# A nanobody interface with a nucleic acid-binding protein

The target is a nucleic acid-binding protein: MRKVIVNSTPLIVLCGIGKLNILKEMYEKIIITSAVFREVTAKDDSACVQIKSAGAWVHVEQIKDHGEKKMYKAKLHDGEVEVMILAQERSADLVILDDNAAKKTAKYLGLTVTGTLGVLVKAKRQGIIEEVRPLLSEMRQNGFYVSKTVESMVLEQAGE

The starting nanobody, numbered sequentially along its chain, is: QVQLQESGGGLVQAGGSLRLSCTVSGRISSTSSMGWFRQAAGKGREFVAAMLWGSGRTYHTDSVKGRFTISKDSAKNTMYLQMNSLKPEDTAVYYCAHKDDPGDLFFDEALANWGQGTQVTVSS

Folding the sequences together gives this model.
């Protein structure tokens, strides 16, 4: 079973388009930090309901070595730093992050990384979803920024 | 870690041709993807063309199909972009990109390796 650690933004985005179940279908279970859980459940909104209702397939875990946070650049949020520390402590097979600085840091650390858009493309290739294009439109309506350049690249790789 | 160097940019009249080169230092695996992107002044970076390195399968954005051809010389670790029938709209900085193992088949800007770019200017 793969160890997949997910940051706040991918969860919020997928919940906002009603597609949190993609993570269950692709990975069977995911791991989130206590900080991510608190962030996603801070408002009484759809994301809060979906994450609290997920049950056993969403595991909440804490990092052990809080002192390692000092080794990261100030540009990263504490939650993103904790995701990377947990990924190293648990020998994670995949980390799902959307912030570009966080992605670059995780790649530098040797972690296997993807973002929400990469998850959608892979989900289509596995037959879990039929089309990426309408989901991109919903993400924009919910305030997730997707440039025309990024949209073009995603749709090309999705075969749309 | 792979390093990329673009060359072949310049000034050309509309209707003319240029060939861009991207020389790669380091190892290119057969599972790598290579690509060309461009960025016009004041705009975001746009996908132009890509190639799966091992198979040679290529992809082109619609606006360049029939005019641009991506190719490679594996012995020289070099990817090319042949640009024919150039238009003023093709004016941009052209970047080559490399993705070592495509896990998800997506050219993610933060995860790909990028060259420094070469300017192409097409005058009317």
């Amino acid at each position: 079973m793969r160890k997949v650690i997910v940051n706040s933004t991918p969860l919020i985005v997928l919940c906002g388009i009603g597609k949190l179940n993609i993570l269950k279908e692709m990975y069977e279970k995911i791991i989130i930090t206590s900080a991510v859980f608190r962030e996603v459940t801070a408002k009484d909104d759809s994301a809060c309901v979906q994450i609290k209702s997920a049950g056993a397939w969403v595991h909440v875990e804490q990092i052990k070595d809080h002192g390692e946070k000092k080794m990261y650049k100030a540009k990263l949020h504490d939650g993103e730093v904790e995701v990377m520390i947990l990924a190293q402590e648990r020998s994670a097979d995949l980390v799902i992050l959307d912030d570009n600085a966080a992605k670059k840091t995780a790649k530098y650390l040797g972690l296997t990384v993807t973002g929400t858009l990469g998850v959608l493309v892979k989900a289509k290739r596995q037959g879990i979803i039929e089309e990426v294009r309408p989901l991109l439109s919903e993400m924009r309506q919910n305030g997730f920024y997707v440039s025309k350049t990024v949209e073009s690249m995603v749709l090309e790789q999705a075969g749309e | 870690q792979v390093q990329l160097q673009e060359s072949g940019g310049g000034l050309v009249q509309a209707g003319g041709s240029l060939r861009l080169s991207c020389t790669v230092s380091g190892r290119i695996s057969s599972t790598s993807s290579m690509g060309w992107f461009r960025q016009a002044a004041g705009k975001g970076r746009e996908f132009v063309a890509a190639m799966l390195w091992g198979s040679g399968r290529t992809y082109h954005t619609d606006s360049v199909k029939g005019r641009f051809t991506i190719s490679k010389d594996s012995a020289k670790n070099t990817m090319y972009l042949q640009m024919n029938s150039l238009k003023p709209e093709d004016t941009a900085v052209y970047y080559c990109a490399h993705k070592d193992d495509p896990g998800d088949l997506f050219f993610d800007e933060a995860l790909a390796n990028w060259g420094q770019g070469t300017q192409v200017t097409v005058s009317s």

All structures and binding effects here are computed, and only experiments could confirm them.

## CDR3 and neighboring CDR2

The binder's Ala110, in CDR3, rests against target Asn100, Lys103 and Lys104. The Ala110Ser mutant and the starting design are predicted to bind about equally: true or false?

False; the mutant is predicted to bind worse, and it has no reliable pose. A methyl group may suit the hydrocarbon stems of these lysines better than a hydroxyl does.

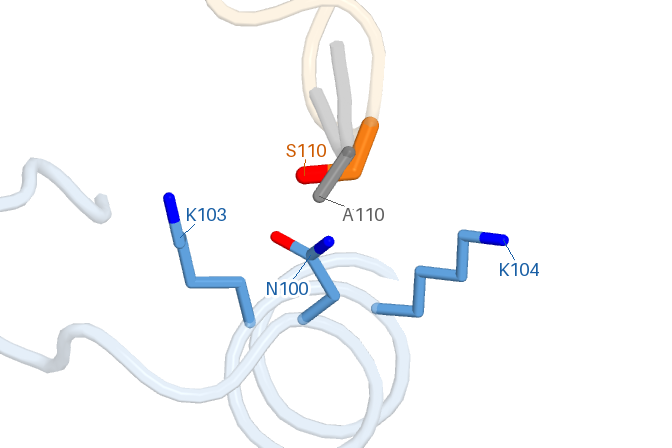
Ala110Ser is shown beside target Asn100, Lys103 and Lys104, with the old side chain gray, the new one orange and target residues blue. The close-ups each come from a single predicted structure, whose polar contacts are dashed; the text follows the consensus of the predictions, so the two can differ.

In CDR3, Leu105 lies against target Arg125, and both it and Phe107 make backbone hydrogen bonds to target Gln157. The binder's Leu111 contacts target Lys103 and Val113 and bonds through its backbone to target Lys107, which Ala112 grazes. Will the target be bound less tightly after Leu105Gly + Phe107Ser + Leu111Tyr + Ala112Leu?

Yes, less tightly by prediction, with an uncertain placement. Trimming two large side chains while enlarging two others may spoil the loop's fit, but no single substitution can be blamed.

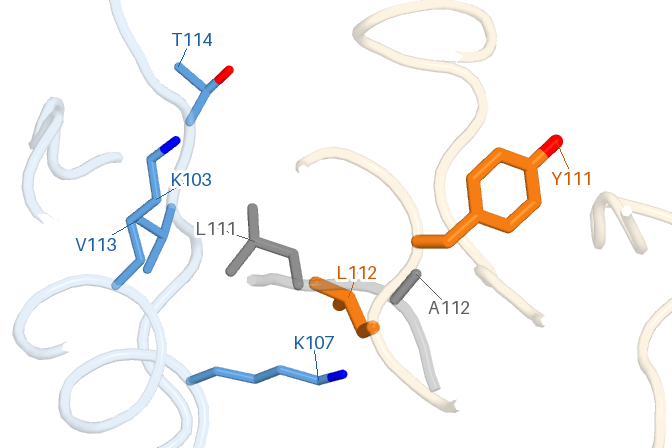
Leu111Tyr and Ala112Leu are overlaid on the earlier pose, near target Lys103, Lys107, Val113 and Thr114.

The binder's Leu52, in CDR2, has no lasting contact with the target. Does binding survive Leu52Glu intact?

Yes, and predicted binding improves. Glu52 forms a salt bridge with target Arg125, which probably explains the gain: an idle hydrophobic side chain becomes a charge partner. Elsewhere, binder Lys65 pairs with target Glu156, Tyr59 meets target Gln157, and Leu105 replaces Phe106 against target Val154. This mutant becomes the running best.

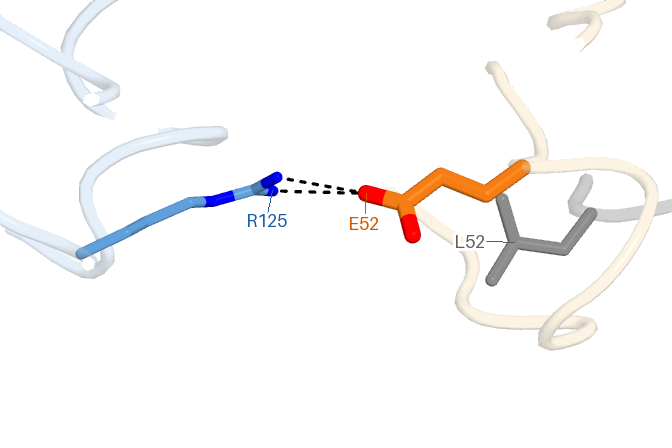
Leu52Glu is shown with target Arg125.

Tyr59, in CDR2, hydrogen-bonds to target Arg125 and leans on target Glu156 and Gln157. In CDR3, Pro102 brushes target Lys122, Asp104 hydrogen-bonds to target Thr114, and Ala110 keeps its original partners. Does Tyr59Phe + Pro102Leu + Asp104Lys + Ala110Arg give better affinity than the running best has?

No, predicted affinity is far poorer, and no dependable pose emerges. Adding two positive charges near a lysine-rich surface could be costly, as could losing the tyrosine hydroxyl, though these effects cannot be separated.

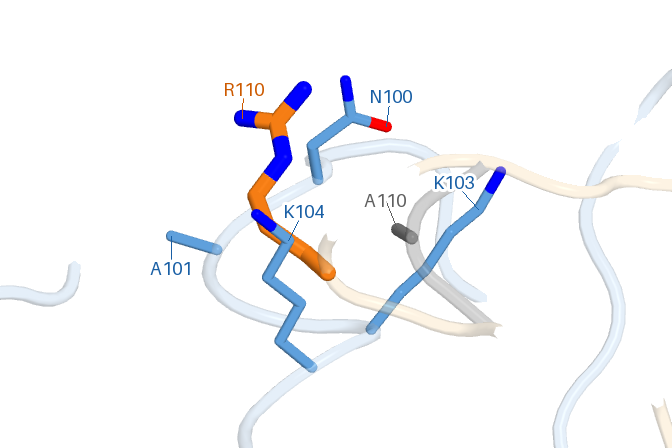
Ala110Arg is overlaid on the earlier pose, near target Asn100, Ala101, Lys103 and Lys104.

## The middle of CDR3

In the running best, the binder's Phe107 only grazes target Met153. The Phe107Leu mutant and the running best should bind about equally: true or false?

False; the mutant is predicted to bind far worse and cannot be placed reliably. So light a contact does not explain the loss. The residue may help shape this version of the loop.

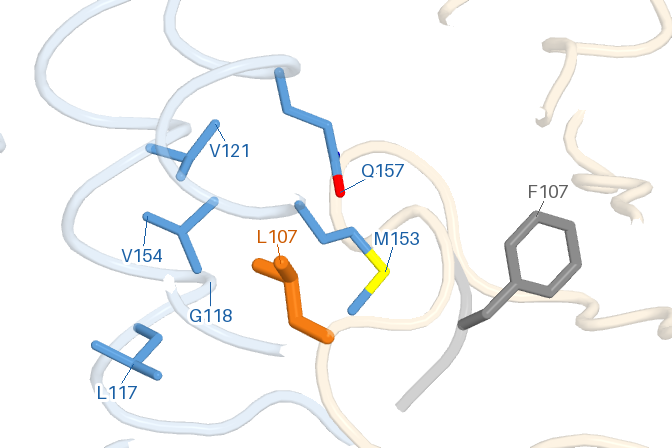
Phe107Leu is overlaid on the earlier pose, among target Leu117, Gly118, Val121, Met153, Val154 and Gln157.

Will the target be bound less tightly after Phe107Asn, which puts a small amide in place of the same ring beside target Met153?

Yes, far less tightly in the prediction, again without a trustworthy pose. A polar amide may be a poor match for the largely hydrophobic target surface nearby.

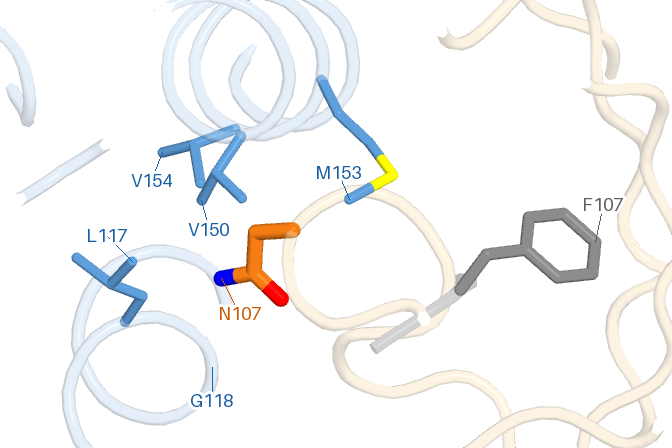
Phe107Asn is overlaid on the earlier pose, near target Leu117, Gly118, Val150, Met153 and Val154.

The binder's Asp108 lies against target Lys103 and forms a salt bridge with it. Does binding survive Asp108Gln intact?

No, predicted binding weakens greatly, and the pose becomes uncertain. Glutamine can make hydrogen bonds but has no negative charge, so loss of the ion pair is the likely cause.

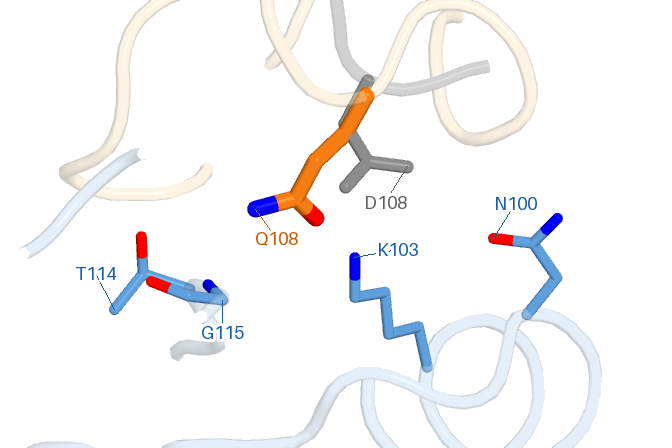
Asp108Gln is shown near target Asn100, Lys103, Thr114 and Gly115.

The binder's Gly103 makes only faint contact with target Thr114. Does Gly103Leu give better affinity than the running best has?

No, computed affinity is poorer. The leucine merely skims target Arg2, Thr114 and Lys122. It may cost the loop glycine's backbone freedom without gaining any firm packing.

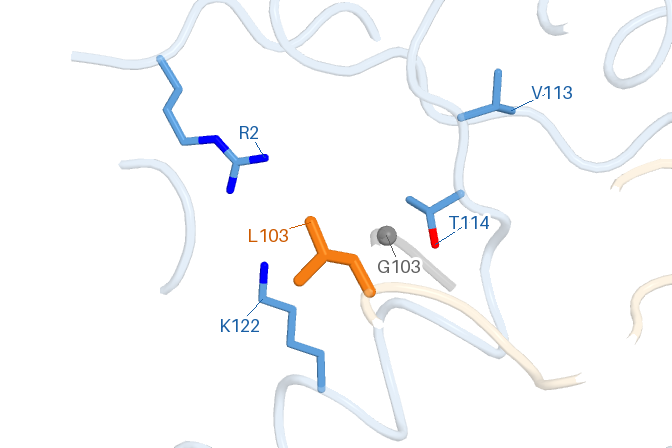
Gly103Leu is shown with target Arg2, Val113, Thr114 and Lys122.

Phe107Tyr adds a hydroxyl to the binder ring that brushes target Met153. This mutant and the running best should bind about equally: true or false?

False; predicted binding is far worse, with no settled pose. Keeping an aromatic ring is not enough. The hydroxyl may lack room or a partner, although the contacts do not establish why.

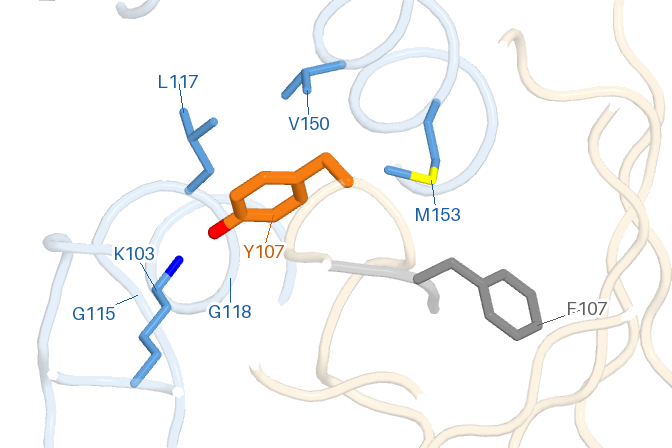
Phe107Tyr is overlaid on the earlier pose, near target Lys103, Gly115, Leu117, Gly118, Val150 and Met153.

The binder's Phe106 rests on target Gln157 and hydrogen-bonds to it through the backbone. Will the target be bound less tightly after Phe106Leu?

No, more tightly according to the prediction. Leu106 keeps both contacts, and binder Asp104 gains a salt bridge with target Lys122. The smaller side chain may let the loop settle more comfortably. The running best now carries Leu52Glu + Phe106Leu.

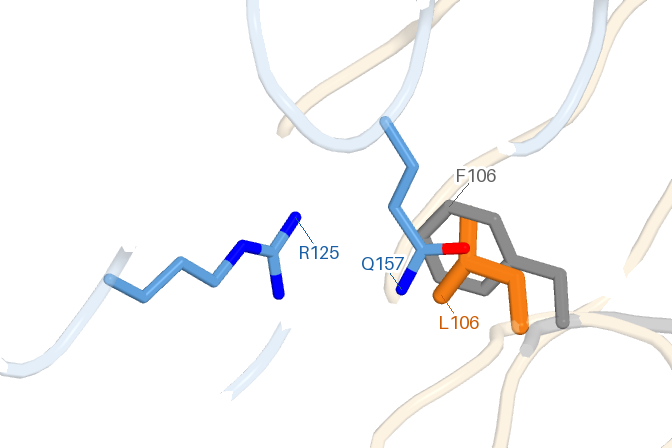
Phe106Leu is shown with target Arg125 and Gln157.

## Along the length of CDR3 and its flank

Binder Tyr59 still contacts target Arg125, Glu156 and Gln157, while Leu105 now covers target Leu117, Gly118 and Val121. Binder Leu111 lies on target Lys103 and Val113, and both it and Ala112 make backbone hydrogen bonds to target Lys107. Does binding survive Tyr59Arg + Leu105Phe + Leu111Glu + Ala112Ser intact?

No, modelled binding weakens sharply, and the placement is unreliable. Arg59 might repel target Arg125, and Glu111 gives up a hydrophobic side chain, but neither effect is isolated.

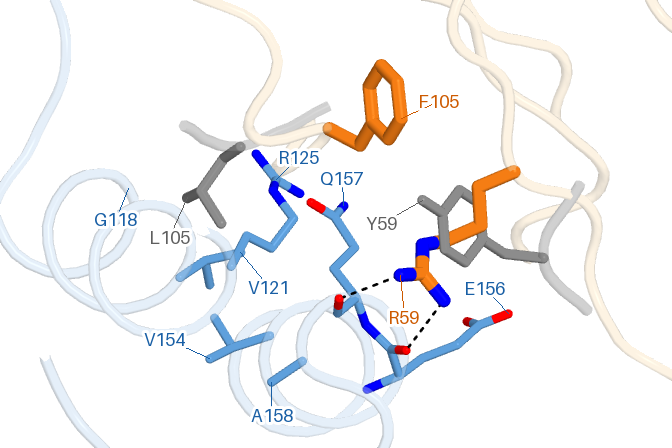
Leu105Phe and Tyr59Arg are shown near target Gly118, Val121, Arg125, Val154, Glu156, Gln157 and Ala158.

In CDR3, Asp101 grazes target Thr112, Leu105 covers target Leu117, Gly118 and Val121, Phe107 now rests on target Met153, and Glu109 has no consistent partner. Does Asp101Asn + Leu105Tyr + Phe107Leu + Glu109Leu give better affinity than the running best has?

Yes, far better predicted affinity. Asn101 hydrogen-bonds to the backbone of target Leu111 and Val113 and nestles against target Thr112 and Val113. Tyr105 lies on target Arg125, Tyr105 and Leu107 both make backbone bonds to target Gln157, and Leu109 lightly touches target Thr149 and Val150.

The neighbors shift too. Binder Leu106 moves onto target Leu117 and Gly118, and Gly103 gains a backbone bond to target Lys122. Asp104 loses its salt bridge, and both it and Leu106 give up backbone bonds to target Gln157. The loop appears to reseat as a unit, which may be why it accepts a Leu107 that was harmful alone. All four substitutions join the running best.

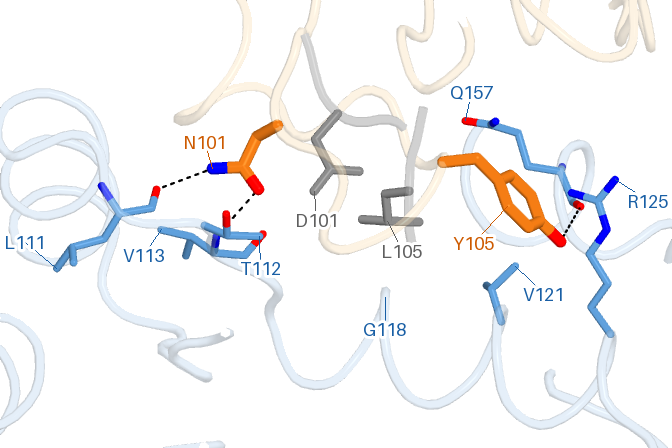
Leu105Tyr and Asp101Asn are shown with target Leu111, Thr112, Val113, Gly118, Val121, Arg125 and Gln157.

The binder's Leu107 bonds through its backbone to target Gln157, and Leu107Phe restores the original ring. This mutant and the running best should bind about equally: true or false?

False; the mutant is expected to bind worse. The bond to Gln157 remains and binder Leu111 gains contact with target Lys107, but Pro102 leaves target Thr112 and Ala112 loses its backbone bond to target Lys107. Leucine seems to fit the reseated loop better, so the preference here depends on the surrounding sequence.

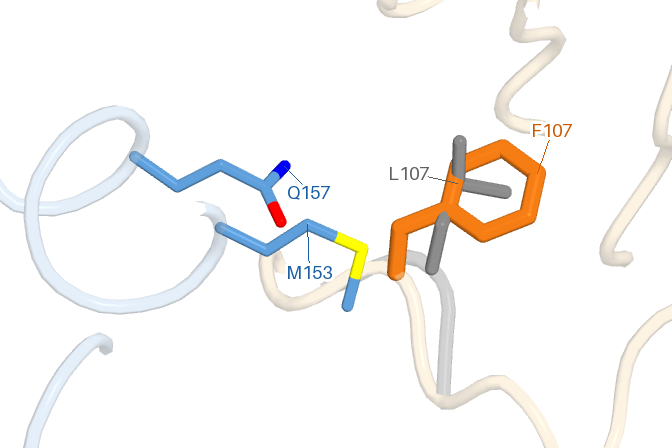
Leu107Phe is shown with target Met153 and Gln157.

The binder's Asn101 bonds to the backbone of target Leu111 and Val113 and lies against target Thr112 and Val113. Will the target be bound less tightly after Asn101Tyr?

Yes, the prediction is for much weaker binding, although Tyr101 keeps those contacts. Binder Pro102, Gly103 and Leu106 lose their holds on target Thr112, Lys122 and Leu117, respectively. Binder Leu107 gains target Met153 and Val154, and binder Leu111 gains target Lys107, evidently without compensating. The bulky ring probably displaces the adjoining loop.

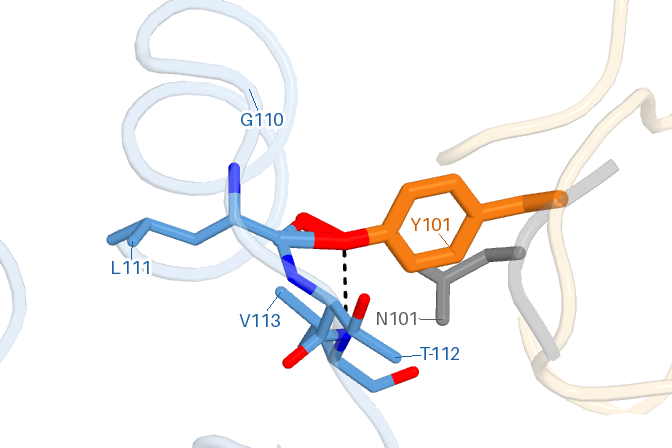
Asn101Tyr is shown with target Gly110, Leu111, Thr112 and Val113.

The binder's Asp108 still packs against target Lys103 in a salt bridge. Does binding survive Asp108Trp intact?

No, computed binding falls steeply, and no credible pose is found. Like glutamine, tryptophan removes the charge, and it also adds bulk. Both results suggest that the ion pair matters.

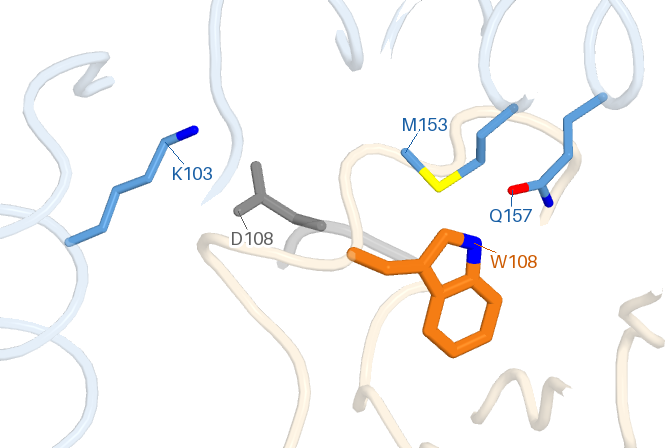
Asp108Trp is overlaid on the earlier pose, near target Lys103, Met153 and Gln157.

The binder's Leu107 contacts target Gln157 by a backbone hydrogen bond. Does Leu107Gln give better affinity than the running best has?

No, predicted affinity is much poorer, and the pose is in doubt. Glutamine could make the same backbone bond, so the side chain is the likelier problem. As with asparagine earlier, a polar group seems unwelcome here.

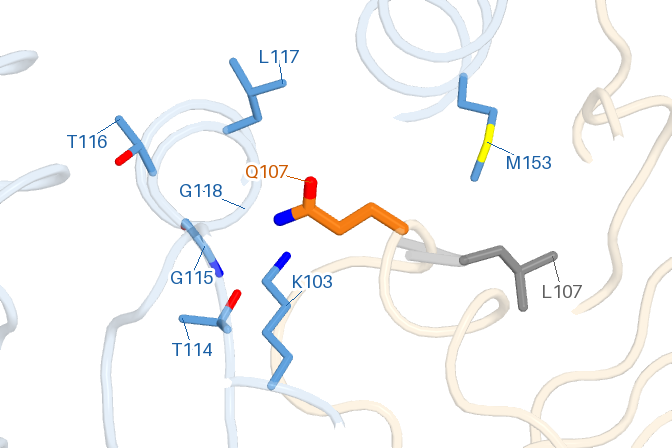
Leu107Gln is shown near target Lys103, Thr114, Gly115, Thr116, Leu117, Gly118 and Met153.

In CDR3, Lys99 has no regular target partner, Tyr105 contacts target Arg125 and Gln157, and Leu109 skims target Thr149 and Val150. Leu106 sits among target Leu117, Gly118, Val121, Val154 and Gln157. The Lys99Ser + Tyr105Leu + Leu106Phe + Leu109Glu mutant and the running best should bind about equally: true or false?

False; the mutant is predicted to bind far worse. Ser99 and Glu109 make no stable contact, Leu105 holds only target Gln157, and Phe106 just brushes target Met153. Leu107 moves onto target Leu117, Met153 and Val154, while binder residues 102 to 104 lose contacts with target Thr112, Lys122 and Thr114. The loop appears to slip, though no one substitution can be singled out.

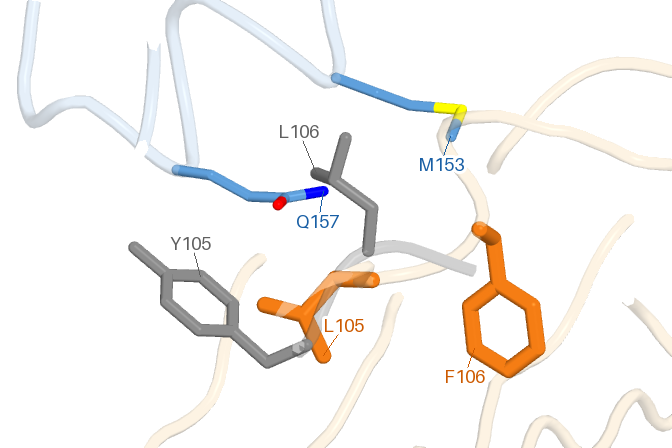
Leu106Phe and Tyr105Leu are shown with target Met153 and Gln157, with the old binder overlaid on the new pose.

## The whole interface

The best design overall carries Leu52Glu + Asp101Asn + Leu105Tyr + Phe106Leu + Phe107Leu + Glu109Leu. It has a confidently modelled interface and is predicted to bind far better than the starting nanobody.

Its sequence is: QVQLQESGGGLVQAGGSLRLSCTVSGRISSTSSMGWFRQAAGKGREFVAAMEWGSGRTYHTDSVKGRFTISKDSAKNTMYLQMNSLKPEDTAVYYCAHKDNPGDYLLDLALANWGQGTQVTVSS

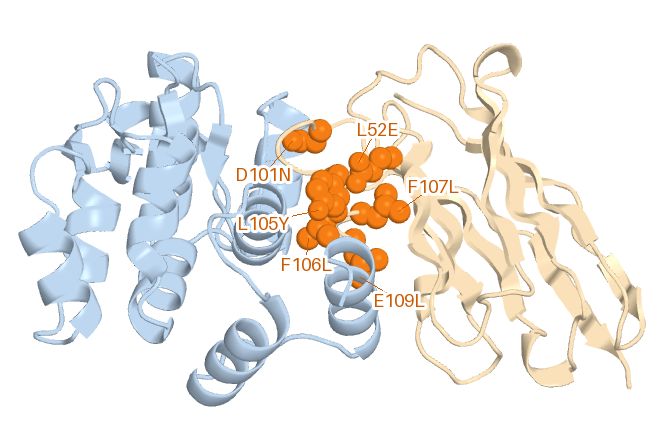
The final complex is shown with the target pale blue, the binder pale orange and the side chains that differ from the start as orange spheres.

The predictions favor a CDR3 that places Leu106 on the target's helical patch of Leu117, Gly118, Val121 and Val154, flanked by Tyr105 and Leu107, whose backbones bond to target Gln157. Leucine is preferred to phenylalanine at binder position 106, and at 107 only in the reseated loop. Asn101 suits the target's loop at residues 111 to 113. Asn101, Tyr105 and Leu109 arrived in one group, so their separate shares of that gain are unknown.

Around this core, the predictions favor acidic side chains at binder positions 52 and 108, facing target Arg125 and Lys103. Framework Lys65 pairs with target Glu156, although binder Asp62 puts a like charge close by. Binder Phe47 and Tyr59 pack on the same target helix, and binder residues 111 to 113 hydrogen-bond to target Lys107. Small residues do best among those tried at binder positions 103 and 110, namely glycine and alanine.

The predictions argue against removing the charge at binder position 108, placing a polar group at 107 or 110, or adding bulk at 101 or 103. They also favor judging CDR3 residues together with their neighbors, since the same substitution can hurt in one loop and help in another.